The binder, a nanobody, covers a mostly helical surface of the sterol-binding protein from Actinomycetes, where acidic side chains lie beside nonpolar ones.

Target sequence: MATLEECRAALTQLTEDIAEDGAKINFDRSLSARIKDLDVVLKGRFENGAFSEIEEATDPAADIKLTLTSDDLVAMCAGELNAMKAMATGRLKLDASLGDMMKLRQLLK

Starting nanobody: QLQLVESGGGLVQAGGSMRLSCAASRNIYFYPIGWHRQAPGKQRELVAKISLSSTDYADSVKGRFTISRDNTKNTVYLQMNSLKVEDTAVYYCAADRGVTGRVYWGQGTQVTVSS

Every structure and change in binding described here is computed, not measured. Numbering runs sequentially along each chain, without an antibody scheme. The baseline is the best design so far, initially the starting nanobody.

## Round 1

Binder Phe30, in CDR1, rests against target Ala9, Ala10, Gln13 and Val74; Thr100, in CDR3, meets target Asp17 and Asp21. Which direction does binding move with F30W and T100S?

Prediction: Downward, so the baseline stays. No reliable bound arrangement emerges. Tryptophan may be too bulky here, but either replacement could be responsible.

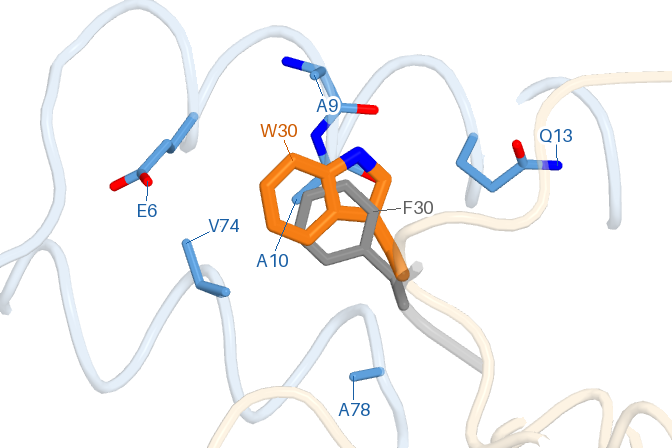
F30W is shown with the old side chain gray, the new one orange, and target residues, including Ala10 and Val74, blue. In every panel, a dashed line is a polar contact in that particular model; the text follows the consensus of the predictions, so the two can differ.

## Round 2

In CDR1, Tyr29 grazes target Gln13, while Tyr31 lies against Gln13 and hydrogen-bonds to target Asp17. Do Y29P and Y31S hurt binding?

Prediction: No, they help greatly, and both enter the baseline. Pro29 still only grazes target Gln13, but binder Ser31 and the Phe30 backbone hydrogen-bond to it, and binder Ile28 settles against it. Small serine may let the loop sit closer, while proline may stiffen it.

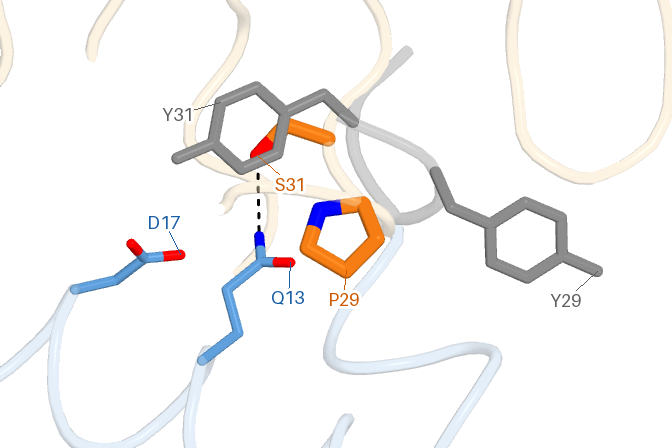
Y29P and Y31S appear with target Gln13 and Asp17.

## Round 3

Binder Thr100 hydrogen-bonds to target Asp21, with which its CDR3 neighbour Arg102 forms a salt bridge. Would I regret ordering T100Q and R102Y?

Prediction: Probably; binding gets worse. Glutamine keeps the hydrogen bond and tyrosine adds one to target Lys109, but the lost charge pairing may matter more.

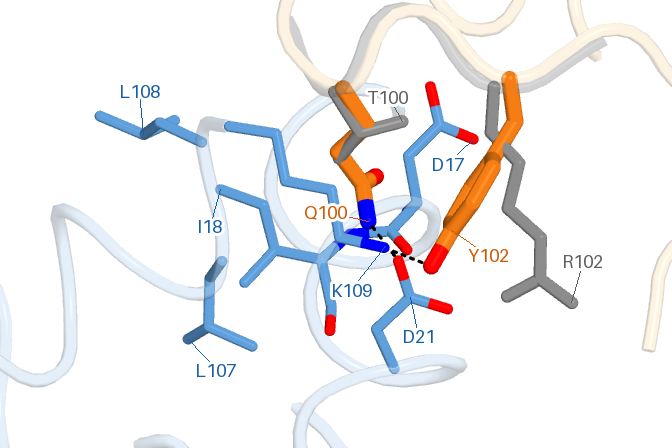
T100Q and R102Y appear with target Asp21 and Lys109.

## Round 4

Binder Phe30 now covers a target patch of Ala9, Ala10, Gln13, Val74, Cys77 and Ala78. Ser53, in CDR2, hydrogen-bonds to target Glu80. Where does binding go with F30P and S53D?

Prediction: Sharply downward, with no dependable model of the complex. Proline lacks both the aromatic ring and a backbone hydrogen-bond donor, and aspartate may repel Glu80.

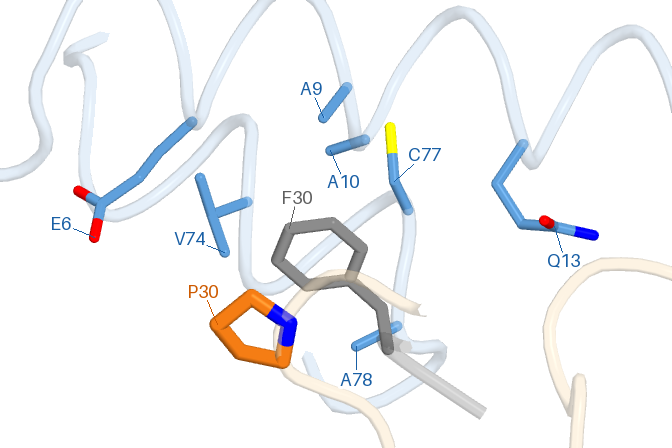
F30P appears with target Ala10, Gln13 and Val74.

## Round 5

Binder Phe30 fills that patch, whereas Asp96, in CDR3, only brushes target Lys109. Before I order F30L and D96Q, do they hurt binding?

Prediction: Yes, badly. Leucine misses target Ala9 and Val74, glutamine finds no lasting partner, and binder Ile28 leaves target Gln13. Leucine may be too small to span the patch.

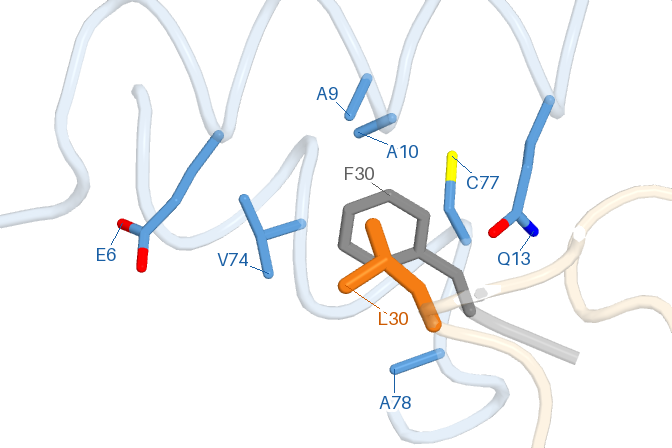
F30L appears with target Ala9, Gln13 and Val74.

## Round 6

The baseline retains Phe30 on its patch and Thr100 bonded to target Asp21. Is F30L with T100R something I'd regret?

Prediction: Probably; binding gets much worse. The nanobody's placement becomes uncertain, so any attraction between arginine and nearby acids seems insufficient to offset the missing ring.

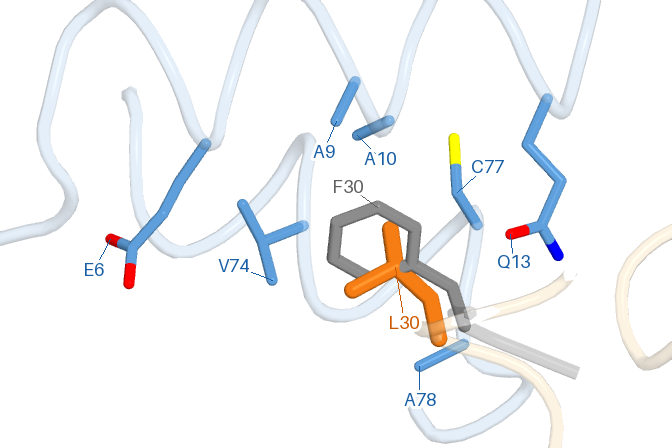
F30L appears with target Ala10, Cys77 and Ala78.

## Round 7

Binder Pro29 skims target Gln13, and binder Ser31 hydrogen-bonds to it. Which way does binding move with P29R and S31Y?

Prediction: Far downward. Arginine pairs with target Glu5 and Glu6, and tyrosine regains target Asp17, but binder Arg26, Ile28 and Phe30 each lose some packing. The loop's close fit seems worth more than added salt bridges.

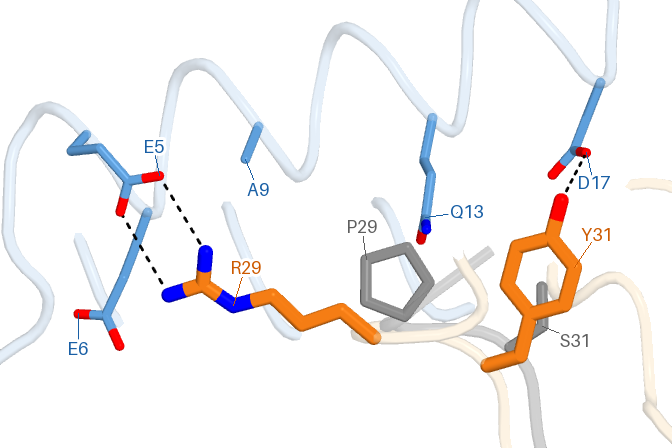
P29R and S31Y appear with target Glu5, Glu6, Gln13 and Asp17.

## Round 8

Arg97, in CDR3, forms salt bridges with target Asp17 and Glu20; binder Pro29 hardly reaches target Gln13. Do P29R and R97N hurt binding?

Prediction: Yes, binding suffers. Asparagine touches Asp17 without those bridges. The new arginine reaches target Glu5, but binder Ile28 and Phe30 again lose contacts, suggesting a disturbed CDR1.

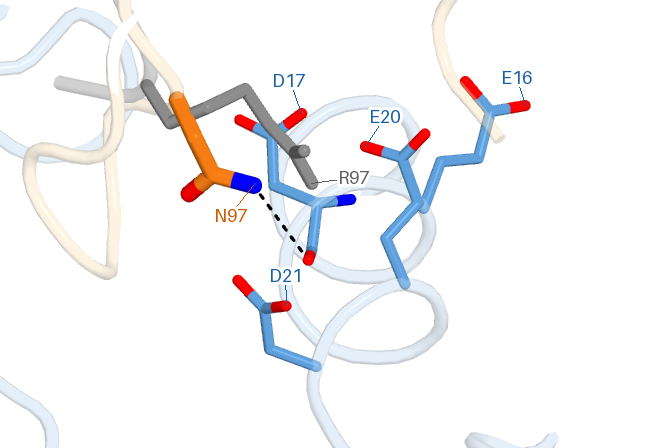
R97N appears with target Asp17 and Glu20.

## Round 9

Binder Ile28 and Ser31 both engage target Gln13. Would I regret ordering I28Y and S31Y?

Prediction: Probably; binding falls steeply. Both tyrosines touch Gln13, but serine's hydrogen bond disappears, and binder Phe30 and Ser53 lose target Ala78 and Glu80, respectively. Another large drop with Tyr31 suggests that this binder position has little room.

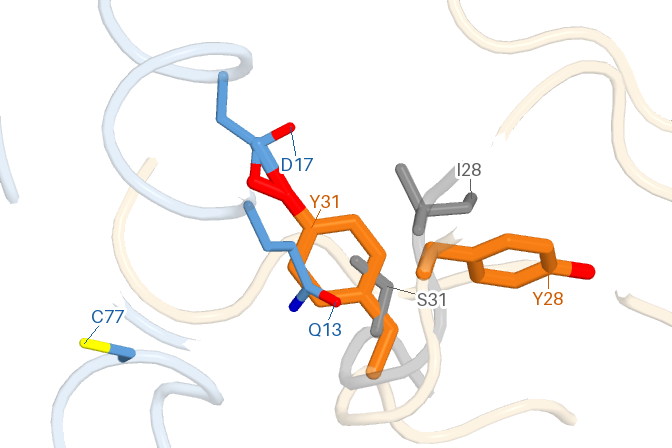
I28Y and S31Y appear with target Gln13, Asp17 and Cys77.

## Round 10

Gly98, in CDR3, makes a backbone hydrogen bond to target Lys109, while binder Phe30 occupies its patch. Where does binding go with F30S and G98D?

Prediction: Steeply downward, leaving no trustworthy contacts to read. Serine plausibly leaves the patch uncovered, and aspartate brings negative charge toward an acidic surface.

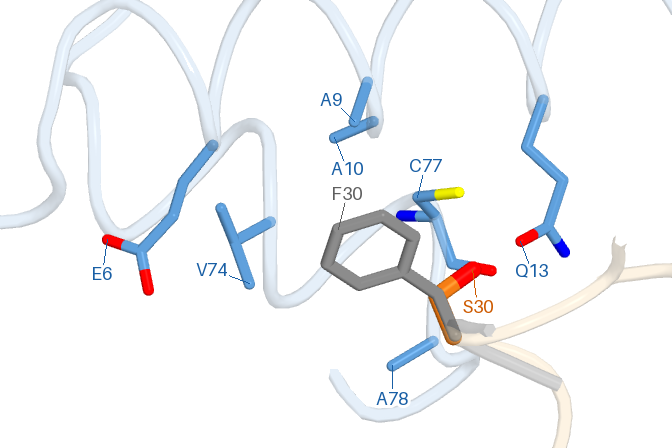
F30S, overlaid on the baseline's pose, appears with target Ala10 and Val74.

## Round 11

Leu52, in CDR2, leans on target Ala78, which Pro32, in CDR1, scarcely reaches. Do P32A and L52Y hurt binding?

Prediction: No, they help, and both join the baseline. Tyrosine spans target Val74 and Ala78 and hydrogen-bonds to target Glu6; alanine makes no stable contact. Broader nonpolar coverage may explain the gain, though alanine could contribute indirectly.

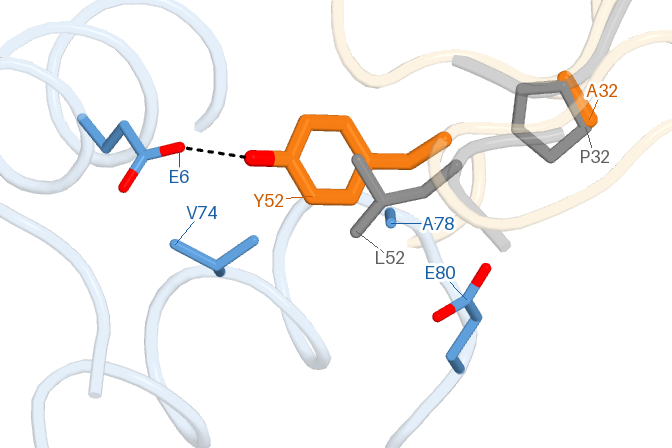
P32A and L52Y appear with target Glu6, Val74 and Ala78.

## Round 12

Binder Phe30 still covers its patch, and binder Ser53 bonds to target Glu80. Would I regret F30W and S53G?

Prediction: Probably; binding is far weaker, and no convincing complex forms. Tryptophan may again crowd the patch, while glycine lacks serine's hydrogen-bonding hydroxyl.

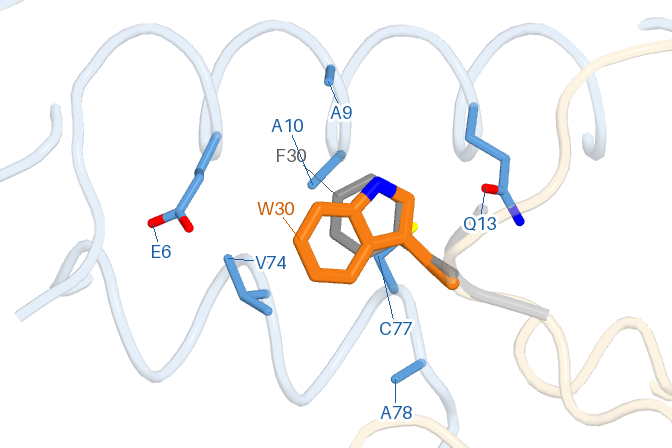
F30W appears with target Gln13, Val74 and Cys77.

## Round 13

Ser51, in CDR2, lightly touches target Glu80; Tyr104, in CDR3, hydrogen-bonds to target Asp21. Which direction does binding move with S51E and Y104W?

Prediction: Downward. Glutamate sits close to Glu80, probably repelling it, and tryptophan holds no steady contact.

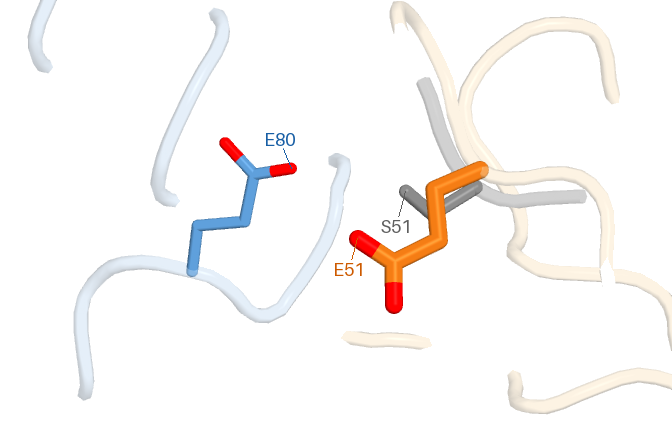
S51E appears with target Glu80.

## Round 14

Binder Arg97 now pairs with target Asp17, Glu20 and Asp21, while Ile33, in CDR1, has no consistent target partner. Before I order I33V and R97S, do they hurt binding?

Prediction: No, binding improves, and the baseline takes both. Serine hydrogen-bonds to Asp17, binder Thr100 gains contact there, and binder Tyr104 switches from Asp21 to Glu20. Valine stays unengaged. CDR3 may settle better, but the contacts do not clearly explain the gain.

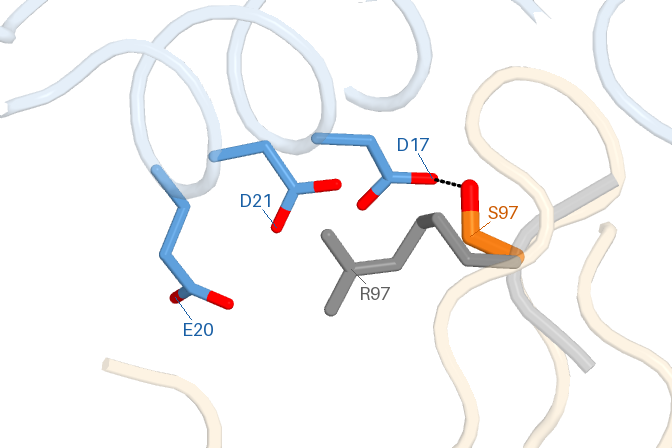
R97S appears with target Asp17, Glu20 and Asp21.

## Round 15

In CDR1, Arg26 forms salt bridges with target Glu16, Asp17 and Glu20, and Ile28 rests on target Gln13. Would I regret R26Q and I28R?

Prediction: Probably; binding drops greatly, and the docking becomes uncertain. An arginine farther along the loop apparently cannot stand in for one facing the acids.

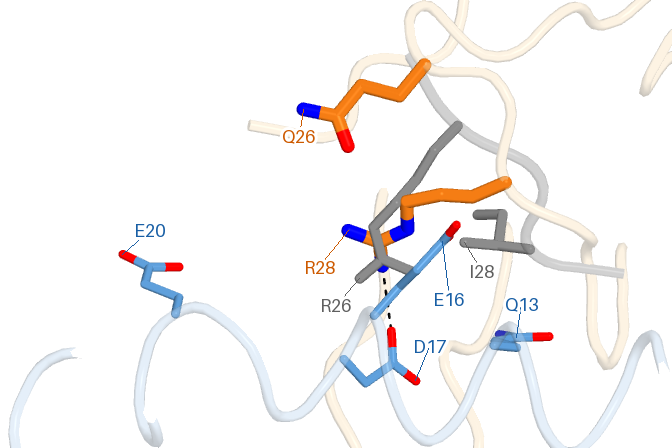
R26Q and I28R appear with target Gln13, Glu16, Asp17 and Glu20.

## Round 16

Binder Thr100 now lies against target Asp17 and Ile18, with binder Phe30 on its patch. Which way does binding move with F30E and T100Y?

Prediction: Far downward, without a credible bound structure. Burying glutamate against nonpolar residues is probably costly, and tyrosine may crowd CDR3.

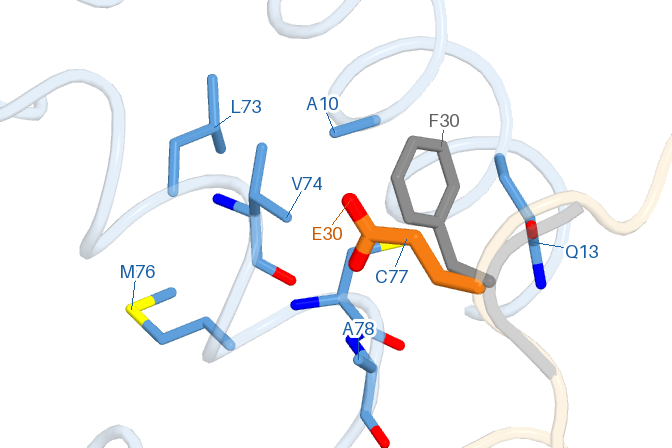
F30E, overlaid on the baseline's pose, appears with target Ala10, Val74 and Cys77.

## Round 17

Binder Phe30 covers its patch, and both its backbone and neighbouring Ser31 hydrogen-bond to target Gln13. Do F30I and S31Q hurt binding?

Prediction: Yes, severely. Both bonds vanish, isoleucine reaches only target Ala10, Val74 and Cys77, and binder Arg26 loses target Glu20. Nonpolar character seems insufficient without a matching shape.

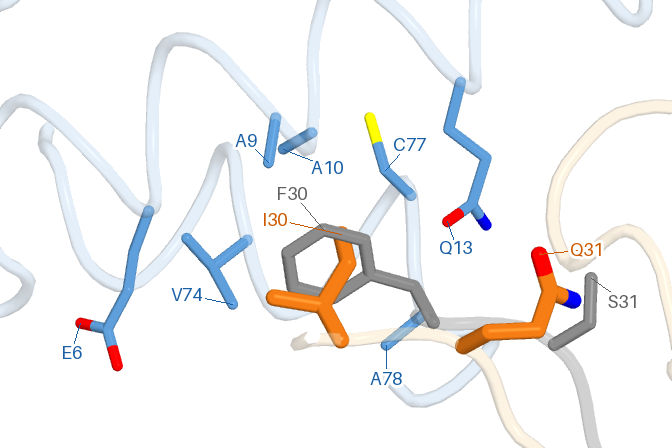
F30I and S31Q appear with target Ala10, Gln13 and Val74.

## What the predictions favor

The best design carries Y29P, Y31S, P32A, I33V, L52Y and R97S, and is predicted to bind far better than the start.

Its sequence: QLQLVESGGGLVQAGGSMRLSCAASRNIPFSAVGWHRQAPGKQRELVAKISYSSTDYADSVKGRFTISRDNTKNTVYLQMNSLKVEDTAVYYCAADSGVTGRVYWGQGTQVTVSS

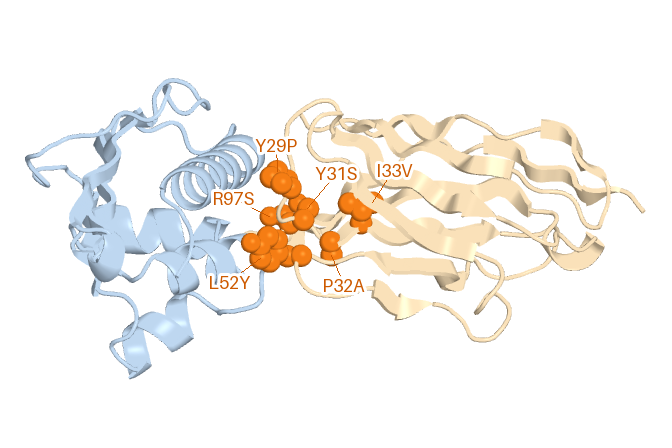
The whole complex shows the target pale blue, the binder pale orange, and side chains changed from the start as orange spheres.

Because replacements come in pairs, individual preferences remain inferences. The predictions favor binder Phe30 on the largely nonpolar patch around target Ala10 and Val74, with Tyr52 extending the binder's coverage. Small, polar Ser31, together with Pro29 and Ile28, appears to fit CDR1 around target Gln13.

Along the target's acidic stretch, they favor positive charge at binder Arg26 and Arg102, with hydroxyl groups at Ser97 and Tyr104. Binder Ser53 hydrogen-bonds to target Glu80, and binder Val99, never varied, supplies nonpolar contact with target Leu14, Ile18 and Cys77.

In the binder, the predictions argue against replacing Phe30, enlarging Ser31, moving the charge from Arg26, placing acids near target Glu80, or gaining salt bridges at the expense of close packing.